Scientist: The target is an LXG domain-containing protein from Bacillaceae: MAQRLEQAEQQFLDNYKEFLQTIEEGIGSVAFFYREGFEENGDRLFTQMMEGFDSISTDSMTMLYVFSQKKELDAEMKAFYEKVEEAKRVQELPSIEEKMQRLTSEFMPAFQRWKILVDNVTD

The starting binder is a nanobody, numbered sequentially rather than by an antibody scheme: QLQLVESGGGLVQAGGSLRLSCTASGSAYTMGWFRQGPGKEREFVASIFVSSGRTYYVDSVKGRFTISRDNAKNTLYLQMNSLKSEDTAVYYCAAVSASSVDFTAHWGKGTRVTVSS

The predicted pose of the binder on its target:
């Protein structure tokens, strides 16, 4: 069943896409902080970014409607949010090397995949 | 190669103001200011996301410093108000290049700010 988005749902989707753009820029900043030895700044920003996913999803009915219309998109969303939960615990990792690996080998690929899917929701 | 050129440093009395500028030769995801005071390690001051415009500050400068960017001129600014002697440092512009797979850090050569009491 194909459905067109109503105005409120389109506004949520537009806001969500803007949020993902901010996260993409934040990944660059976290990577910079870890590479240059600013571990505490990196941890704070990475955690703050991940907590932003909680804030953007507080209107869960609109989000559910937008992202759960197709079974495949719903599964992809759930897989991505598992990576968000893992990233929230970055300060528990014992080394800056492991934190950088969490960012670049775990979170980034999952985020890039999810962003592509979200960018294509109203095609 | 992304090149960053800072300007605007100088000598100022406590309580005064300065505006620093940093012109970039290419595109970046984020740009920011760092500083290194005498005998201290380099520390983060402020950053701005180029596309979204979101800003971040270290607590010690919140309310006194404002980071901004002129996209047309590819220029980053730091407006520093209510300056204190502990703000004395060499200020460095930094950027993360706008590449989806390359997070190479780029640093300017720095501009000196001295706050006298």
């Amino acid at each position: 069943m194909a459905q067109r988005l109503e105005q409120a749902e389109q506004q949520f989707l537009d806001n969500y896409k803007e949020f993902l753009q901010t996260i993409e820029e934040g990944i660059g900043s976290v990577a910079f902080f870890y590479r240059e030895g600013f571990e505490e700044n990196g941890d704070r920003l990475f955690t703050q970014m991940m907590e932003g996913f909680d804030s953007i999803s507080t209107d869960s009915m609109t989000m559910l409607y937008v992202f759960s219309q197709k079974k495949e998109l719903d599964a992809e969303m759930k897989a991505f949010y598992e990576k968000v939960e893992e990233a929230k615990r970055v300060q528990e990792l014992p080394s800056i090397e492991e934190k950088m690996q969490r960012l670049t080998s775990e979170f980034m690929p999952a985020f890039q995949r999810w962003k592509i899917l979200v960018d294509n929701v109203t095609d | 190669q992304l090149q960053l050129v800072e300007s605007g440093g100088g000598l100022v009395q406590a309580g005064g103001s300065l505006r620093l500028s940093c012109t970039a030769s290419g595109s970046a995801y984020t740009m920011g200011w760092f500083r290194q005071g005498p005998g201290k390690e380099r520390e983060f001051v402020a950053s701005i996301f180029v596309s979204s415009g979101r800003t971040y500050y270290v607590d010690s400068v919140k309310g006194r410093f404002t980071i901004s960017r002129d996209n047309a001129k590819n220029t980053l600014y730091l407006q520093m108000n209510s300056l204190k002697s502990e703000d004395t440092a060499v200020y460095y512009c930094a950027a993360v290049s706008a590449s989806s797979v390359d997070f190479t850090a780029h640093w300017g050569k720095g501009t000196r700010v001295t706050v006298s009491s």

Colleague: All structures and binding outcomes here are computed predictions, not measurements.

Scientist: The first step is M to I at binder position 31, where methionine has no steady target contact. Is the variant a weaker or stronger partner?

Colleague: Far stronger, the prediction says, and it becomes the incumbent, the design that further substitutions build on. I31 packs against the target's S29, F32 and F33, so its branched, nonpolar side chain probably fits that aromatic patch better. The binder also gains packing on the target's E25 and L45, while its T30 and S52 lose hydrogen bonds.

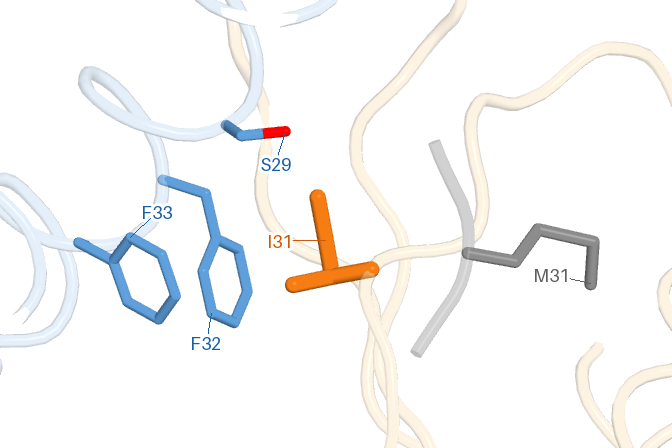
M to I at position 31, with the old side chain gray, the new one orange and target residues S29, F32 and F33 blue. In every panel, a dashed line is a polar contact in that particular model; the text goes by what most predictions agree on, which may be fewer bonds.

Scientist: The binder's S51 hydrogen-bonds to the target's T22 and E25. Which way does binding move with S to P at position 51?

Colleague: Downward: predicted binding deteriorates, so serine stays. Proline rests against E25 but makes none of those bonds, and the binder's F49 and V50 lose some packing. Having neither a hydroxyl nor a backbone NH, proline probably cannot replace serine as a donor.

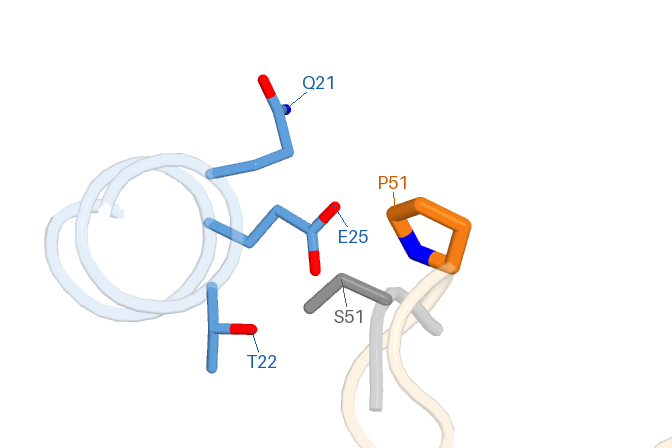
S to P at position 51, with target residues Q21, T22 and E25.

Scientist: How does R to I at position 54 affect recognition? That binder arginine has no lasting contact with the target.

Colleague: Predicted recognition is essentially the same, and the incumbent stands. Isoleucine makes no lasting contact either, which may explain the indifference to losing a charge.

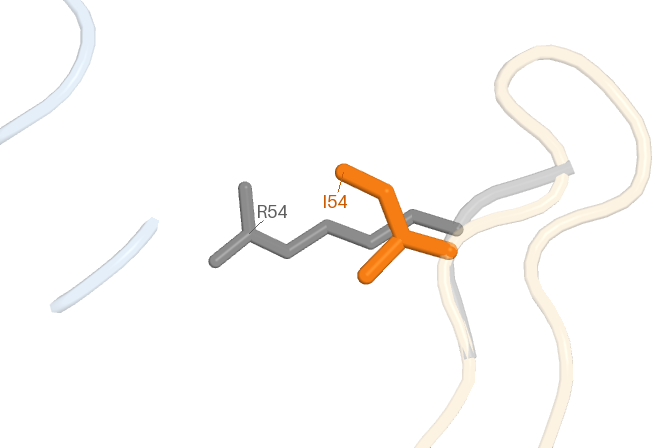
R to I at position 54, with no target residue near enough to draw.

Scientist: The binder's V96 lies against the target's G28. V to T at position 96: gain, loss, or wash?

Colleague: A predicted wash, so valine remains. Threonine only grazes the target's G28 and F32. It has nearly valine's shape, which probably makes its hydroxyl tolerable at this light contact.

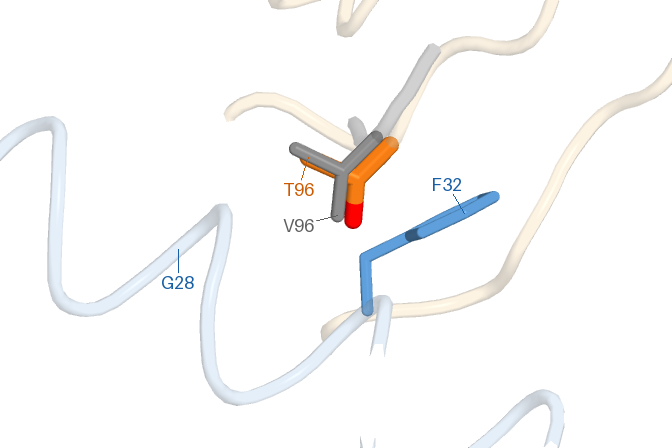
V to T at position 96, with target residues G28 and F32.

Scientist: The binder's F49 packs against the target's T22, E25, G26 and L45. Does F to Y at position 49 make a weaker or stronger partner?

Colleague: Apparently neither, as modelled, and the incumbent holds. Tyrosine keeps that packing and hydrogen-bonds to the backbone of T22 and G26. Neighbouring contacts shift, though, and the binder's S51 loses its bond to T22, so gains and losses may cancel.

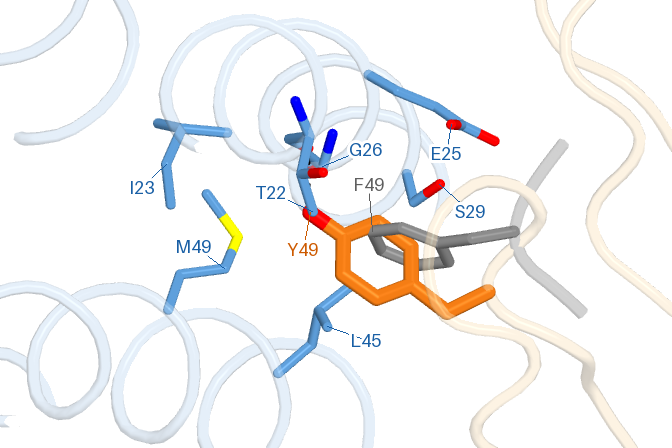
F to Y at position 49, with target residues including T22, E25, G26 and L45.

Scientist: The binder's F103 sits against the target's I27, G28, A31 and M108, with a backbone hydrogen bond to R35. What direction does binding take with F to W at position 103?

Colleague: Downward, by prediction, so phenylalanine is kept. Tryptophan retains the backbone bond but packs only against A31. Its double ring is probably too large to settle onto the same surface.

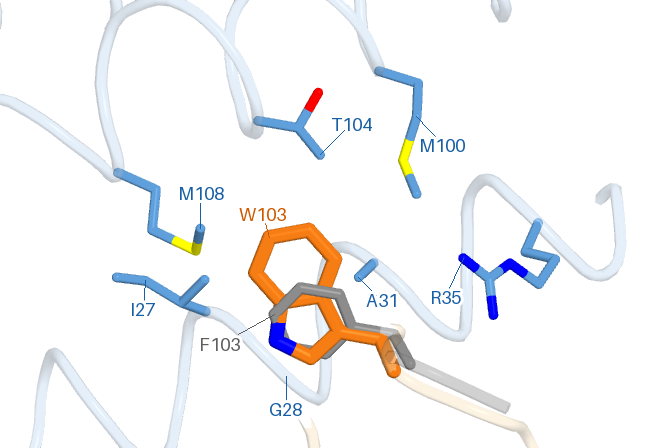
F to W at position 103, with target residues including I27, G28, A31, R35 and M108.

Scientist: I wonder what Y to Q at position 56 does to recognition. The binder's tyrosine touches the target's L45.

Colleague: Computed recognition looks much the same, and the substitution is not carried forward. Glutamine hydrogen-bonds to the target's R44 instead, plausibly an even trade of a nonpolar contact for a polar one.

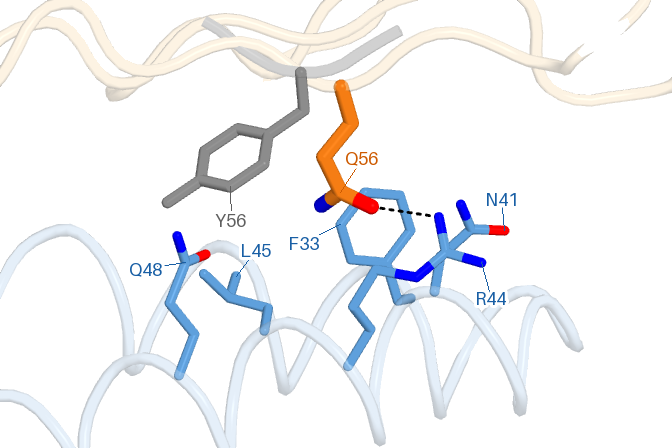
Y to Q at position 56, with target residues including N41, R44 and L45.

Scientist: The binder's V50 meets the target's E25 through packing and a backbone hydrogen bond. Quick check on V to R at position 50: gain, loss, or wash?

Colleague: A wash in the predictions, leaving the incumbent in place. Arginine keeps only the backbone bond and forms no salt bridge with E25. Placing opposite charges near each other does not ensure that they pair.

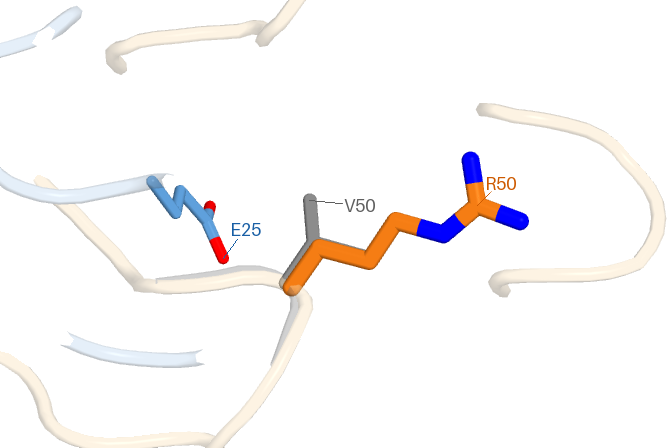
V to R at position 50, with target residue E25.

Scientist: The binder's T104 just brushes the target's R35. Is the partner weaker or stronger with T to W at position 104?

Colleague: Far weaker, it appears from the prediction, so threonine stays. No reliable bound arrangement emerges, leaving no new contacts to interpret. Tryptophan may simply be too bulky here.

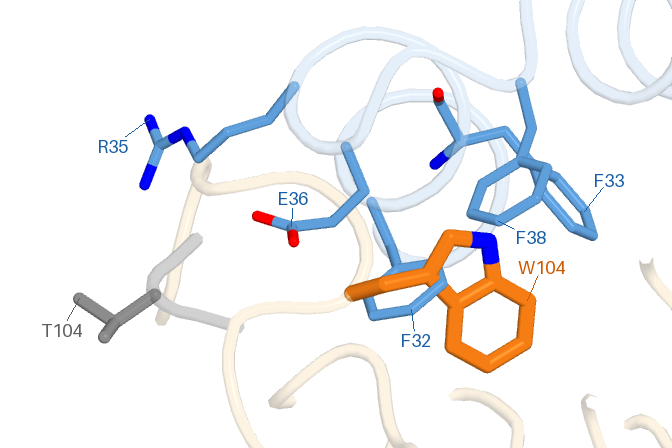
T to W at position 104, laid onto the incumbent's pose, with target residues F32, F33, R35, E36 and F38.

Scientist: The binder's A105 nestles against the target's F32 and E36. Which way does A to M at position 105 send binding?

Colleague: Sharply downward, as computed, and alanine is retained. The variant cannot be placed on the target with confidence. My inference is that a methyl group fits here and a long side chain does not.

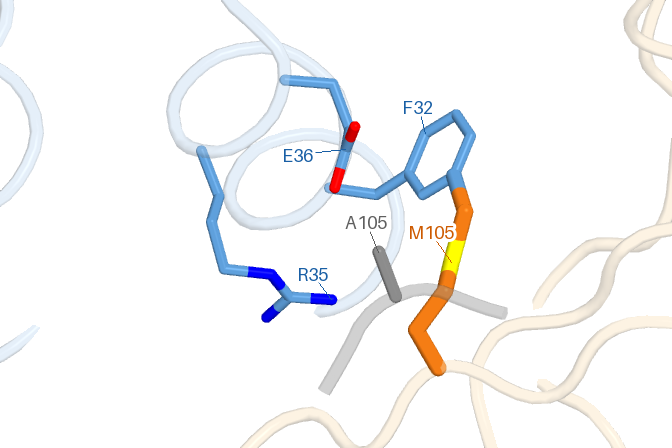
A to M at position 105, with target residues F32, R35 and E36.

Scientist: Back to the binder's F103, packed against the target's I27, G28, A31 and M108. How does recognition respond to F to Y at position 103?

Colleague: It is predicted to stay about level, so the incumbent is unchanged. Tyrosine preserves all that packing and the backbone bond to the target's R35, suggesting that the shared six-membered ring is what matters.

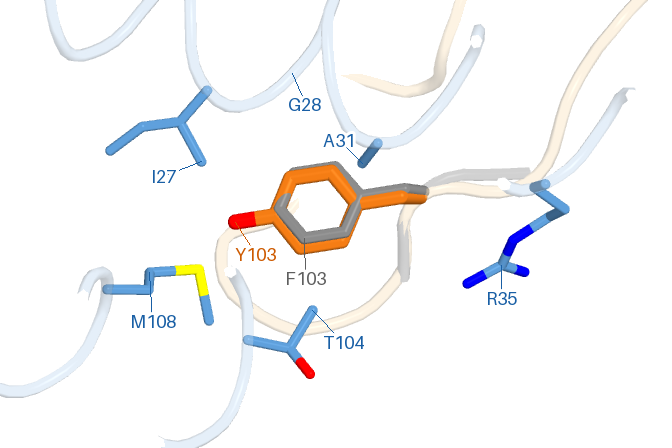
F to Y at position 103, with target residues including I27, G28, A31, R35 and M108.

Scientist: The binder's I48 hardly reaches the target's E25. Is I to F at position 48 a gain, loss, or wash?

Colleague: A large predicted loss, so isoleucine remains. There is no trustworthy pose, and so faint an original contact does not explain the drop. Perhaps the ring disturbs the nanobody's own packing beside its binding loop.

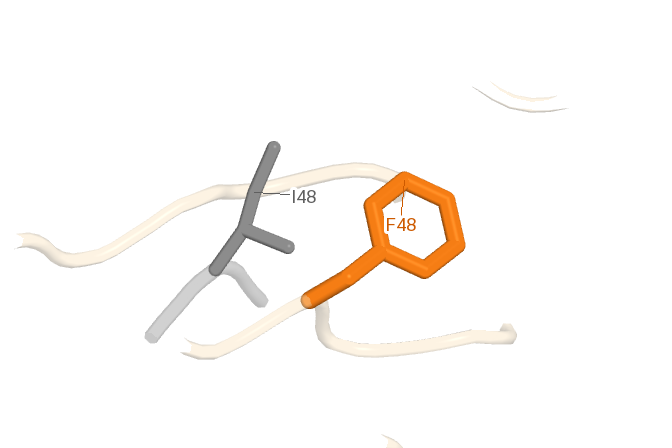
I to F at position 48, with no target residue close enough to show.

Scientist: Take V to H at position 50, where the binder's valine has its packing and backbone bond with the target's E25. Weaker or stronger?

Colleague: Neither, according to the prediction, and valine stays. Like arginine, histidine loses the packing and keeps the bond. This position seems to contribute mainly through its backbone.

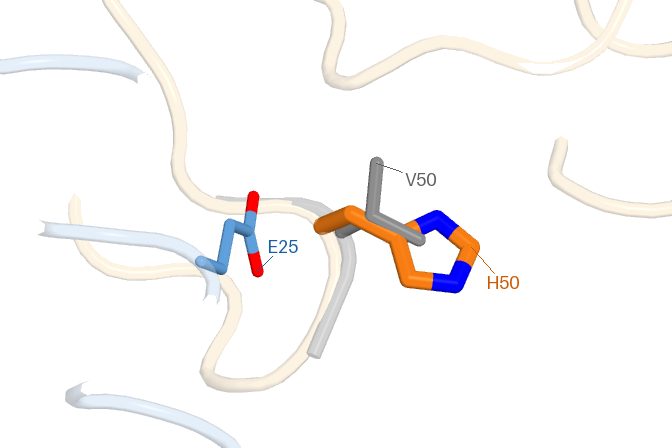
V to H at position 50, with target residue E25.

Scientist: F to K at position 103 replaces the binder's ring lying on the target's I27, G28, A31 and M108. What is the direction of any change?

Colleague: Downward: modelled binding deteriorates, and the incumbent stands. Only the backbone bond to the target's R35 survives. A flexible, charged lysine is probably a poor match for that nonpolar surface.

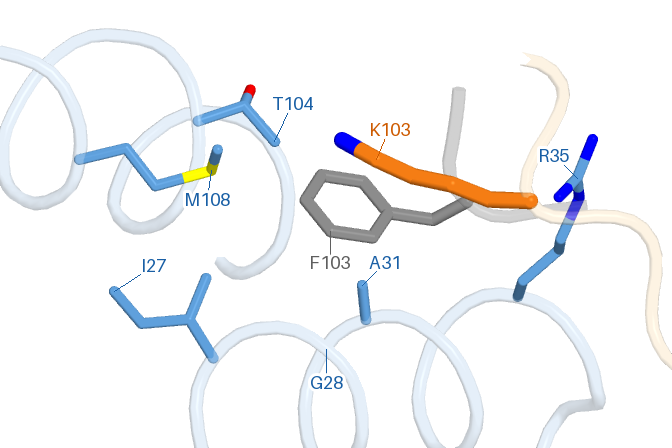
F to K at position 103, with target residues including I27, G28, A31, R35 and M108.

Scientist: Help me understand how F to I at position 49 affects recognition. The binder's phenylalanine contacts the target's T22, E25, G26 and L45.

Colleague: Predicted recognition improves, and this becomes the incumbent, with I31 retained. I49 packs only against E25, while the binder's V50 and Y56 lose their packing on the target's E25 and L45, respectively. The contacts do not explain the gain. Possibly a smaller, branched residue seats the loop better than either phenylalanine or tyrosine.

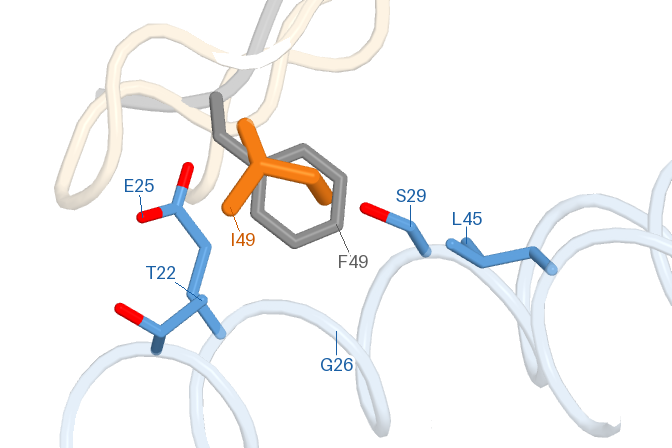
F to I at position 49, with target residues T22, E25, G26, S29 and L45.

Scientist: Now T to D at position 104, where the binder's threonine skims the target's R35. Gain, loss, or wash?

Colleague: A computed wash against the new incumbent, so it is not adopted. Aspartate forms a salt bridge with R35, but the cost of drawing both charges out of water may offset it. Unlike tryptophan, it seems small enough to fit.

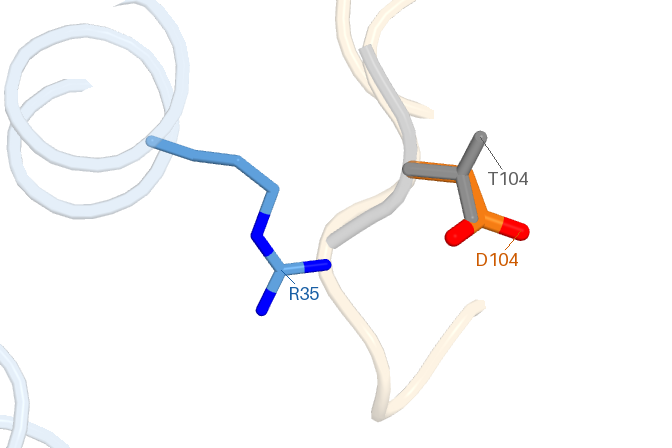
T to D at position 104, with target residue R35.

Scientist: With the binder's alanine against the target's F32 and E36, does A to H at position 105 give a weaker or stronger partner?

Colleague: A much weaker one is predicted, so alanine stays. Histidine packs against the target's F32 and R35 and hydrogen-bonds to E36, which alone would not suggest a loss. Together with methionine, though, it points to a lack of room.

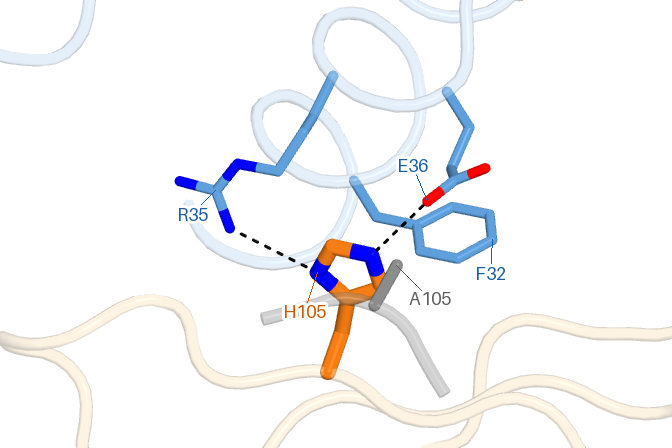
A to H at position 105, with target residues F32, R35 and E36.

Scientist: In this incumbent, the binder's Y56 leans on the target's R44. Which way does binding go with Y to E at position 56?

Colleague: No directional change is predicted, and tyrosine remains. Glutamate keeps that packing, adds a salt bridge to R44 and hydrogen-bonds to the target's N41, while the binder's R54 reaches the target's L45 and Q48. As with glutamine, new polar bonds may only replace ones made with water.

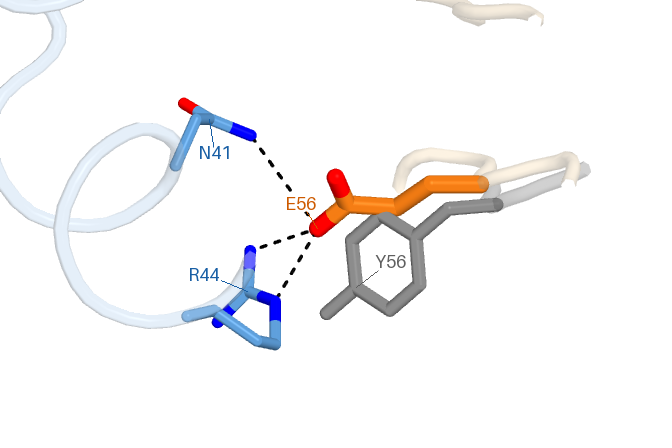
Y to E at position 56, with target residues N41 and R44.

Scientist: Which design comes out best overall?

Colleague: The one carrying M to I at position 31 and F to I at position 49. It has a confidently modelled interface and is predicted to bind far better than the start: QLQLVESGGGLVQAGGSLRLSCTASGSAYTIGWFRQGPGKEREFVASIIVSSGRTYYVDSVKGRFTISRDNAKNTLYLQMNSLKSEDTAVYYCAAVSASSVDFTAHWGKGTRVTVSS

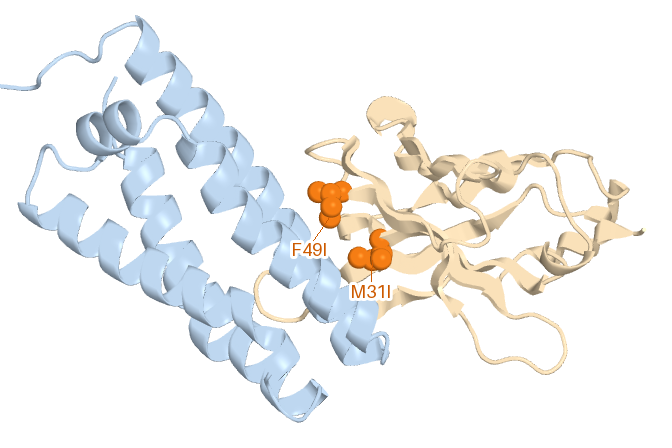
The whole final complex, with the target pale blue, the binder pale orange and its substituted I31 and I49 side chains as orange spheres.

Scientist: So what does this target want from a binder?

Colleague: The predictions favor nonpolar cover for the target's F32, F33 and F38, supplied by the binder's I31, F34, F44, A94, V96, A105 and W107. Isoleucine at 31 brings the largest predicted gain, while positions 34, 44, 94 and 107 are implicated by their contacts alone. At binder position 103, phenylalanine or tyrosine suits the patch formed by the target's I27, G28, A31 and M108. Near the target's T22 and E25, the favored binder has isoleucine at 49 and a hydrogen-bonding serine at 51.

They disfavor larger replacements for alanine at binder position 105, tryptophan at 103 or 104, lysine at 103, phenylalanine at 48 and proline at 51. Positions 50, 54, 56 and 96 tolerate the substitutions tried without benefit. Added salt bridges and hydrogen bonds bring no clear predicted gain, so side chains that fit appear to matter more than extra contacts.